The target is FK506-binding protein 1 from Cryptococcus neoformans var. grubii serotype A.

Target sequence: MGVTVENISAGDGKTFPQPGDNVTIHYVGTLLDGSKFDSSRDRGTPFVCRIGQGQVIRGWDEGVPQLSVGQKANLICTPDYAYGARGFPPVIPPNSTLKFEVELLKVN

Starting minibinder sequence: DAEEEFRRYMRPRVTFLKNMTAGRPEEERRRAFRKAMRLALESFKDEISEEAYLRVYRELLRELLQ

Here is the predicted structure of the unmutated complex.
């Protein structure tokens, strides 16, 4: 599997994003060695994106729709579901598996 | 086609930058974008034409600044 969803705490169990929806998310992104590469929580500003349309990495496009509003979960994304063989230097090395602790705050 | 592959490669990266630079001065956001696009071009080397690169550049810059 290219993305694994590990629940941390439940959401409302009712409001799930659909392809084309805008989602508002807090996240903390780490490499497998635990080093943090980004955090919306550190910035104090939630991340907003359109889901299911290639605006974000494939691991999010496929993982985030599995969450309901209010849910916190880890998304563990293999490289081909993240930034692939090329990575995103200097932030993401080549062939990186990424872990995102995400909280789905809002849909639309 | 190489243009579409480059666009698909870059769009998630540009979205990442858009959120990392949210609230910063526009010139700082543009500078980060230019740097990311140049590095991506190095990764693609001779795989994409200058015209295709510039089309993707303009499109994604617009998305960054929205």
């Amino acid at each position: 599997m290219g993305v694994t969803v590990e629940n941390i705490s439940a959401g409302d169990g009712k409001t799930f994003p659909q392809p084309g929806d805008n989602v508002t998310i807090h996240y903390v992104g780490t490499l497998l060695d635990g080093s943090k590469f980004d955090s919306s929580r550190d910035r104090g500003t939630p991340f907003v994106c359109r889901i299911g349309q290639g605006q974000v990495i494939r691991g999010w496009d496929e993982g985030v729709p599995q969450l309901s509003v209010g849910q916190k979960a880890n998304l563990i994304c293999t490289p081909d579901y993240a930034y692939g063989a090329r990575g995103f230097p200097p932030v993401i090395p080549p062939n990186s598996t990424l872990k995102f602790e995400v909280e789905l705050l809002k849909v639309n | 086609d190489a243009e579409e592959e480059f666009r698909r490669y870059m769009r998630p990266r540009v979205t990442f930058l858009k959120n990392m630079t949210a609230g910063r001065p526009e010139e700082e956001r543009r500078r980060a974008f230019r740097k990311a696009m140049r590095l991506a071009l190095e990764s693609f080397k001779d795989e994409i034409s200058e015209e295709a690169y510039l089309r993707v550049y303009r499109e994604l810059l617009r998305e960054l600044l929205q």

All structures and effects on binding described here are computed predictions, not measurements.

## Variant 1: S43L

S43L, in the binder's second helix, leaves predicted affinity about the same. The serine only grazes target R86, whereas leucine rests against it. Binder F44 meanwhile loses its contact with that arginine, so the edit may simply trade one contact for another. The starting design remains the running best.

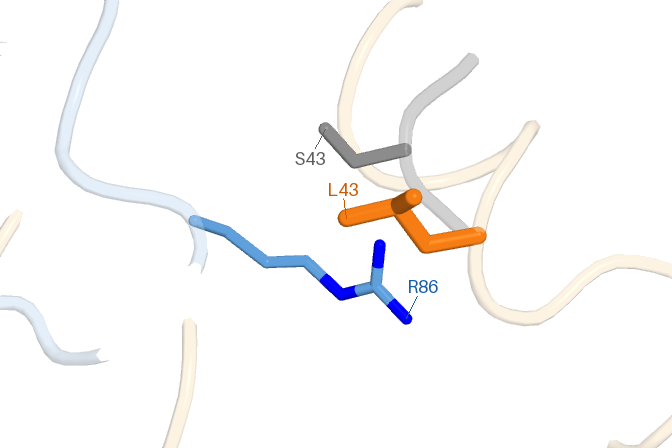
S43L beside target R86, with the old side chain in gray, the new one in orange and the target in blue. The close-ups each come from a single predicted structure, whose polar contacts are dashed; some don't hold up in repeat predictions, and the text doesn't count them.

## Variant 2: F16Y/N19V

F16Y/N19V, both in the first helix, is expected to neither help nor hurt. Tyrosine keeps phenylalanine's contacts with target D38, F88 and V91 and hydrogen-bonds to the backbone of F37. Binder V19 still touches target F47 but lacks the backbone hydrogen bond that N19 makes to target R43. The gains and losses may offset each other, and neither edit is kept.

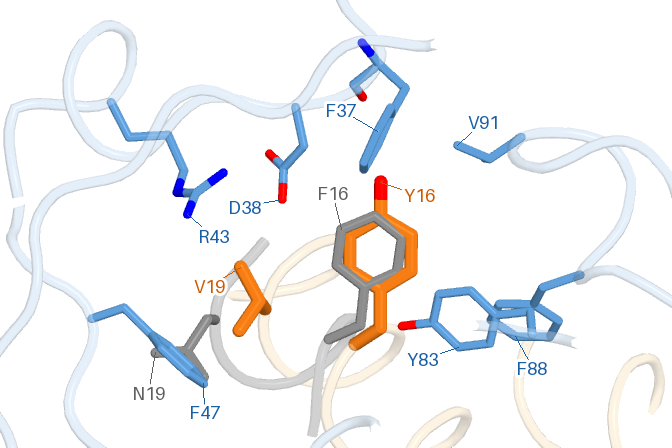
F16Y/N19V with target F37, D38, R43, F47, Y83, F88 and V91.

## Variant 3: P12E/K35E

With P12E/K35E, predicted affinity holds level. In the first helix, P12 lies against target V56 and I57; glutamate keeps V56 and hydrogen-bonds to target Y83. Its binder neighbor R13, however, loses its hydrogen bonds to the backbone of target Y83 and G87, which may cancel the gain. Position 35, in the second helix, has no lasting target contact with either charge. The running best is unchanged.

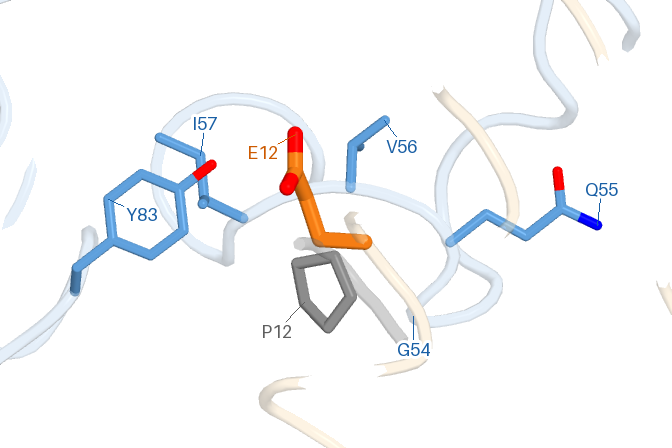
P12E with target G54, Q55, V56, I57 and Y83.

## Variant 4: Y9F/M20L

Y9F/M20L makes little difference to predicted affinity. Both edits sit in the first helix. The ring at position 9 meets target R86 with or without its hydroxyl. Binder M20 only brushes target D38 and R43, and leucine extends that faint contact to F37 and V91 without settling against them. The pair is not carried forward.

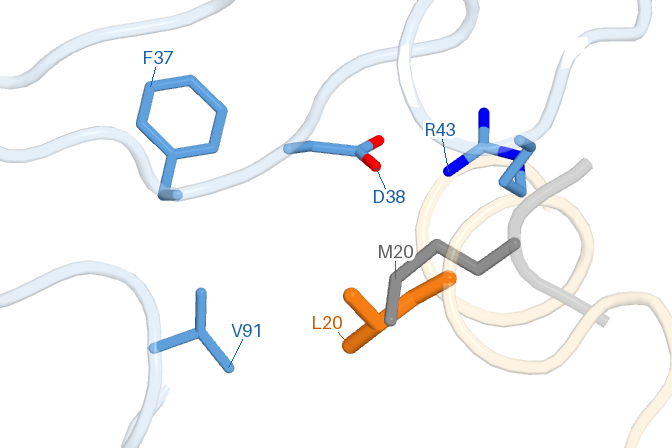
M20L with target F37, D38, R43 and V91.

## Variant 5: F44Y

Predicted affinity barely moves with F44Y, in the second helix. Tyrosine preserves the ring's contact with target R86 and adds a hydrogen bond to it. Such a bond may be worth little when both partners could bond to water instead. The starting design stays in place.

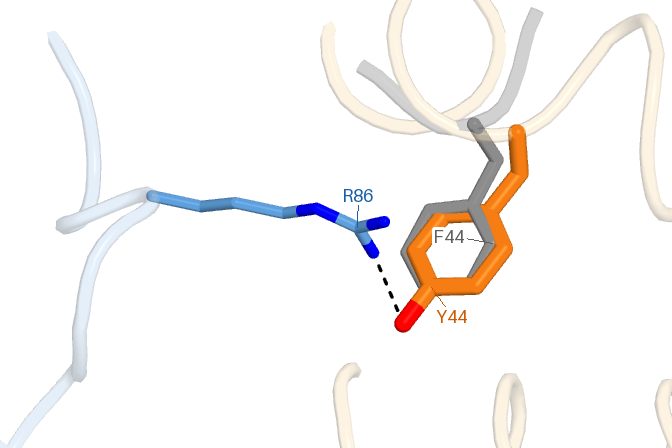
F44Y beside target R86.

## Variant 6: P12Q/F16M

P12Q/F16M is expected to be roughly neutral. Glutamine retains proline's contacts with target V56 and I57, adds Q55 and hydrogen-bonds to the V56 backbone. Methionine leaves the patch of target F37, D38, F88 and V91 and touches F47 instead. Elsewhere, binder E5 gains a salt bridge to target R86, while binder R13 loses its bond to the backbone of target Y83. The contacts seem redistributed more than improved, and both edits are dropped.

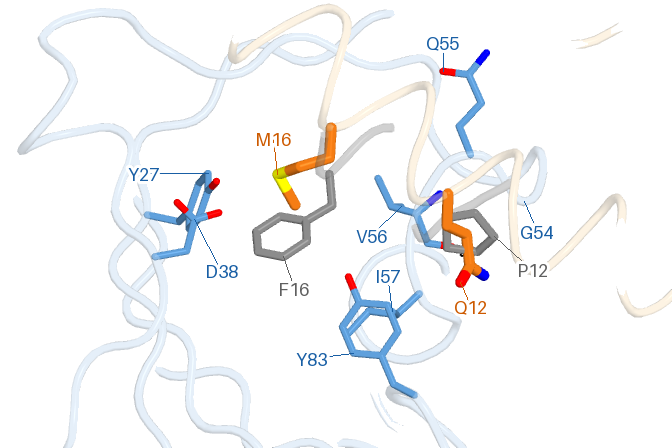
P12Q/F16M with target Y27, D38, G54, Q55, V56, I57 and Y83.

## Variant 7: R11H

R11H, in the first helix, leaves predicted affinity essentially where it is. Arginine lies along target G54 and Q55, while the shorter histidine reaches only Q55. Binder F16 also changes partners, losing target F37, D38 and F88 and gaining Y27. That this costs so little suggests the phenylalanine is not firmly seated. R11 is retained.

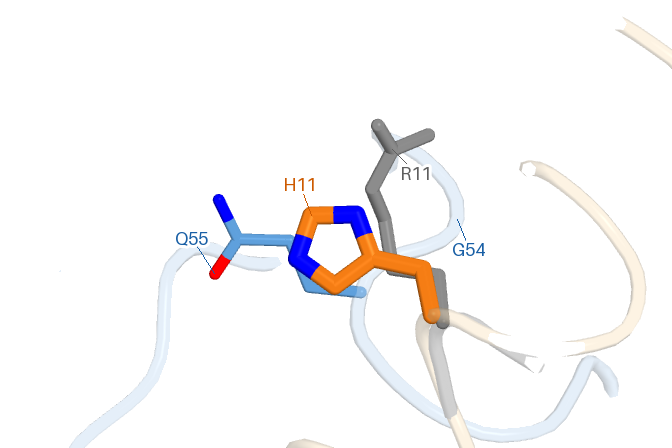
R11H with target G54 and Q55.

## Variant 8: F16L/S43I

With F16L/S43I, predicted affinity rises sharply. Leucine at position 16 keeps target F37, D38 and F88, gives up V91, and reaches Y83 and I92. A smaller, branched side chain plausibly fits this largely hydrophobic pocket better than a rigid ring does.

In the second helix, I43 leans on target R86 while binder F44 loses that contact. This resembles the neutral exchange seen with S43L and hints at a larger role for position 16, although this variant alone cannot separate the edits. Both enter the new running best.

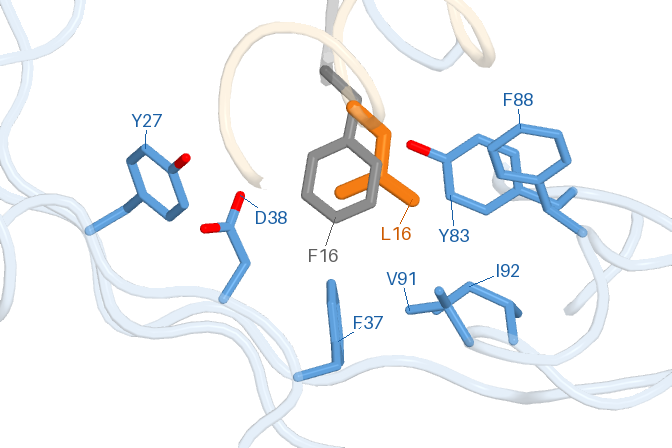
F16L with target Y27, F37, D38, Y83, F88, V91 and I92.

## Variant 9: Y9F

Y9F, now made alone, is expected to have no appreciable effect. Either ring rests against target R86, and no other contact changes. As in variant 4, the hydroxyl appears dispensable. The running best keeps Y9.

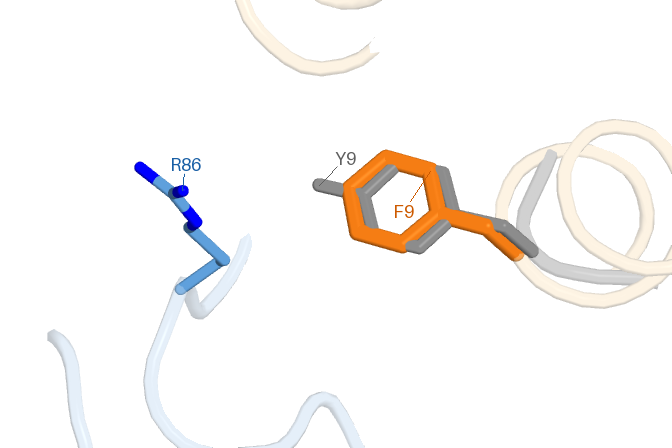
Y9F beside target R86.

## Variant 10: L16I

L16I is expected to hurt badly. Isoleucine still touches target F37, Y83, F88 and I92, losing only D38, and the binder even gains contacts through P12 and L17. The contacts alone do not explain so large a drop. One possibility is shape: isoleucine branches closer to the backbone than leucine, which may suit both the helix and the pocket less well. L16 stays.

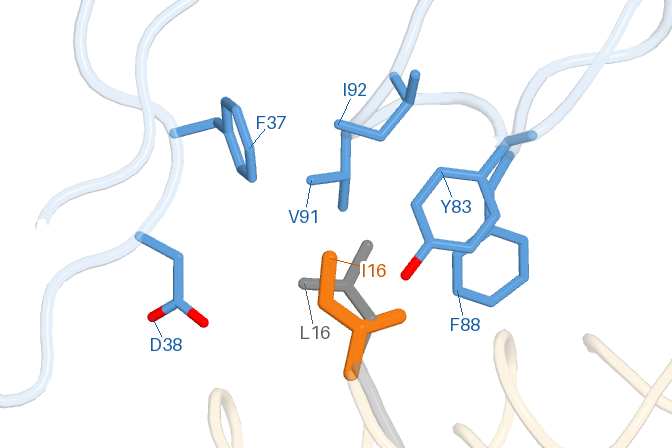
L16I with target F37, D38, Y83, F88, V91 and I92.

## Variant 11: M20L

Predicted affinity rises with M20L. In the running best, methionine touches target V91; leucine holds that contact and adds D38. It sits one helical turn from binder L16 and may help cover the edge of the same pocket.

The same edit brings no gain in variant 4, where it accompanies Y9F and position 16 is still phenylalanine. Its value therefore seems to depend on its neighbors. M20L joins the running best.

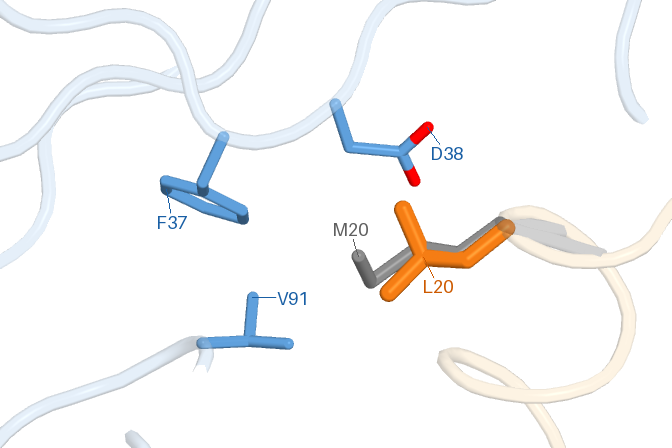
M20L with target F37, D38 and V91.

## Variant 12: R11T

R11T produces no clear change in predicted affinity. Like histidine earlier, threonine keeps the contact with target Q55 and loses G54. Together these variants suggest that neither arginine's length nor its charge is essential here. The edit is not adopted.

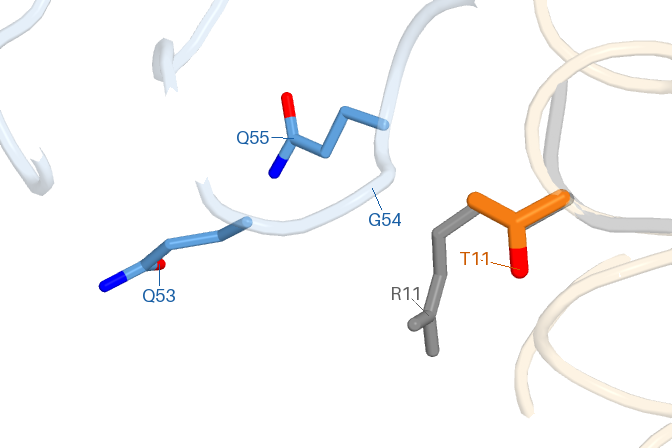
R11T with target Q53, G54 and Q55.

## Variant 13: R13L/I43R

With R13L/I43R, predicted affinity falls steeply. In the first helix, R13 lies against target Y83 and F88 and hydrogen-bonds to the backbone of Y83 and G87. Leucine preserves the nonpolar contacts, but its side chain cannot make those bonds. The new arginine at binder position 43 touches target P89 and makes a backbone hydrogen bond to R86.

The binder also shifts on the target, and its L16 loses target F37, D38 and Y83. A lost anchor at position 13 is a plausible cause, but I43R may share the blame. Neither edit is kept.

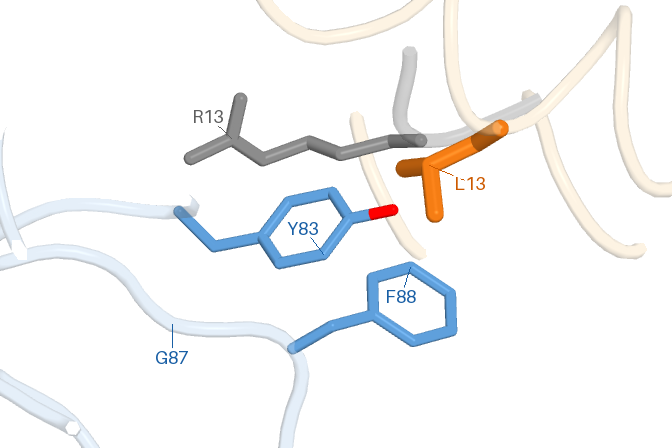
R13L with target Y83, G87 and F88.

## Variant 14: I43S

I43S restores the starting residue, and predicted affinity stays about level. Serine still touches target R86 and also hydrogen-bonds to it, so a hydrophobic side chain seems unnecessary here. This reversion helps untangle variant 8: if I43 can go at little cost, F16L probably accounts for most of that gain. The running best continues with I43.

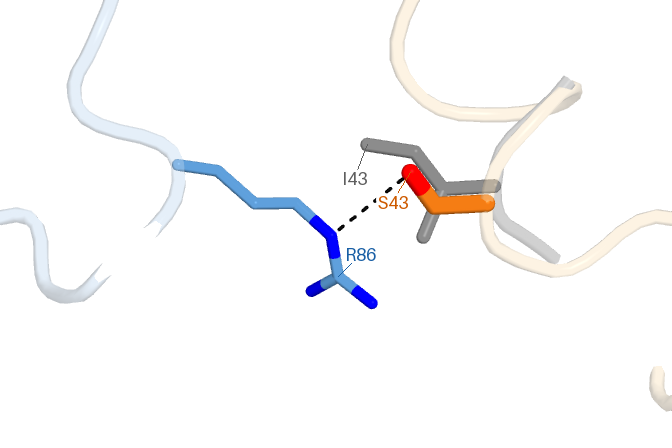
I43S beside target R86.

## Variant 15: T15L

T15L, in the first helix, brings a large fall in predicted affinity. Threonine both touches target F47 and hydrogen-bonds to the backbone of Q55. Leucine keeps only the F47 contact, and binder R11 loses target G54. The likely cost is a bulkier side chain that leaves a target backbone group without its polar partner. T15 is retained.

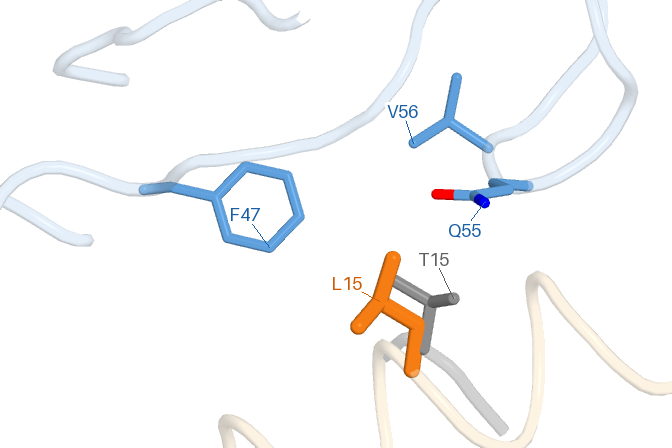
T15L with target F47, Q55 and V56.

## Variant 16: A22Q/L39W

A22Q/L39W is expected to help slightly. In the loop between the binder's first and second helices, alanine hardly reaches target R43, whereas glutamine lies against it and forms a hydrogen bond, though binder N19 loses some contact with that arginine. In the second helix, L39 has no stable target contact, but tryptophan spans target R86, F88 and P89. Its broad ring is well suited to lying against arginine, aromatic and proline side chains. Either edit could supply the small gain, and both are kept.

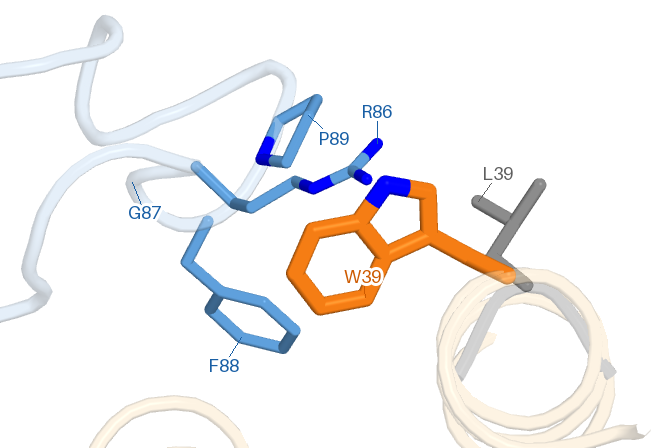
L39W with target R86, G87, F88 and P89.

## The overall best

Variant 16 is the best design overall. It differs from the start by F16L/M20L/A22Q/L39W/S43I, its predicted affinity is far higher, and its interface is modelled with confidence.

Final sequence: DAEEEFRRYMRPRVTLLKNLTQGRPEEERRRAFRKAMRWALEIFKDEISEEAYLRVYRELLRELLQ

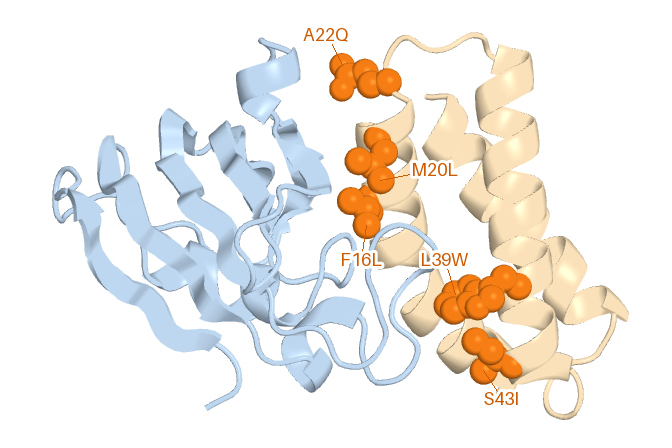
The final complex, with the target in pale blue, the binder in pale orange and the side chains that differ from the start as orange spheres.

## What this target wants from a binder

The predictions favor an interface carried mainly by the binder's first helix. At position 16 they prefer leucine, seated among target F37, D38, Y83 and I92. With that in place, leucine also does better than methionine at position 20, against target D38 and V91. Around this hydrophobic center they favor side chains that hydrogen-bond to the target's backbone: threonine at 15, reaching target Q55, and probably arginine at 13, reaching target Y83 and G87.

At the margins, binder Q22 beside target R43 and binder W39 over target R86, F88 and P89 together add a little predicted affinity. Binder positions 9, 11 and 44 tolerate the replacements tried, and position 43 accepts serine, leucine or isoleucine. An extra hydrogen bond to target R86 is not by itself expected to help.

The predictions argue against isoleucine at 16, against replacing threonine at 15 with a bulky nonpolar residue, and against the R13L/I43R pair. They favor hydrophobic side chains of the right shape in the pocket, with the flanking hydrogen bonds to the target's backbone left intact.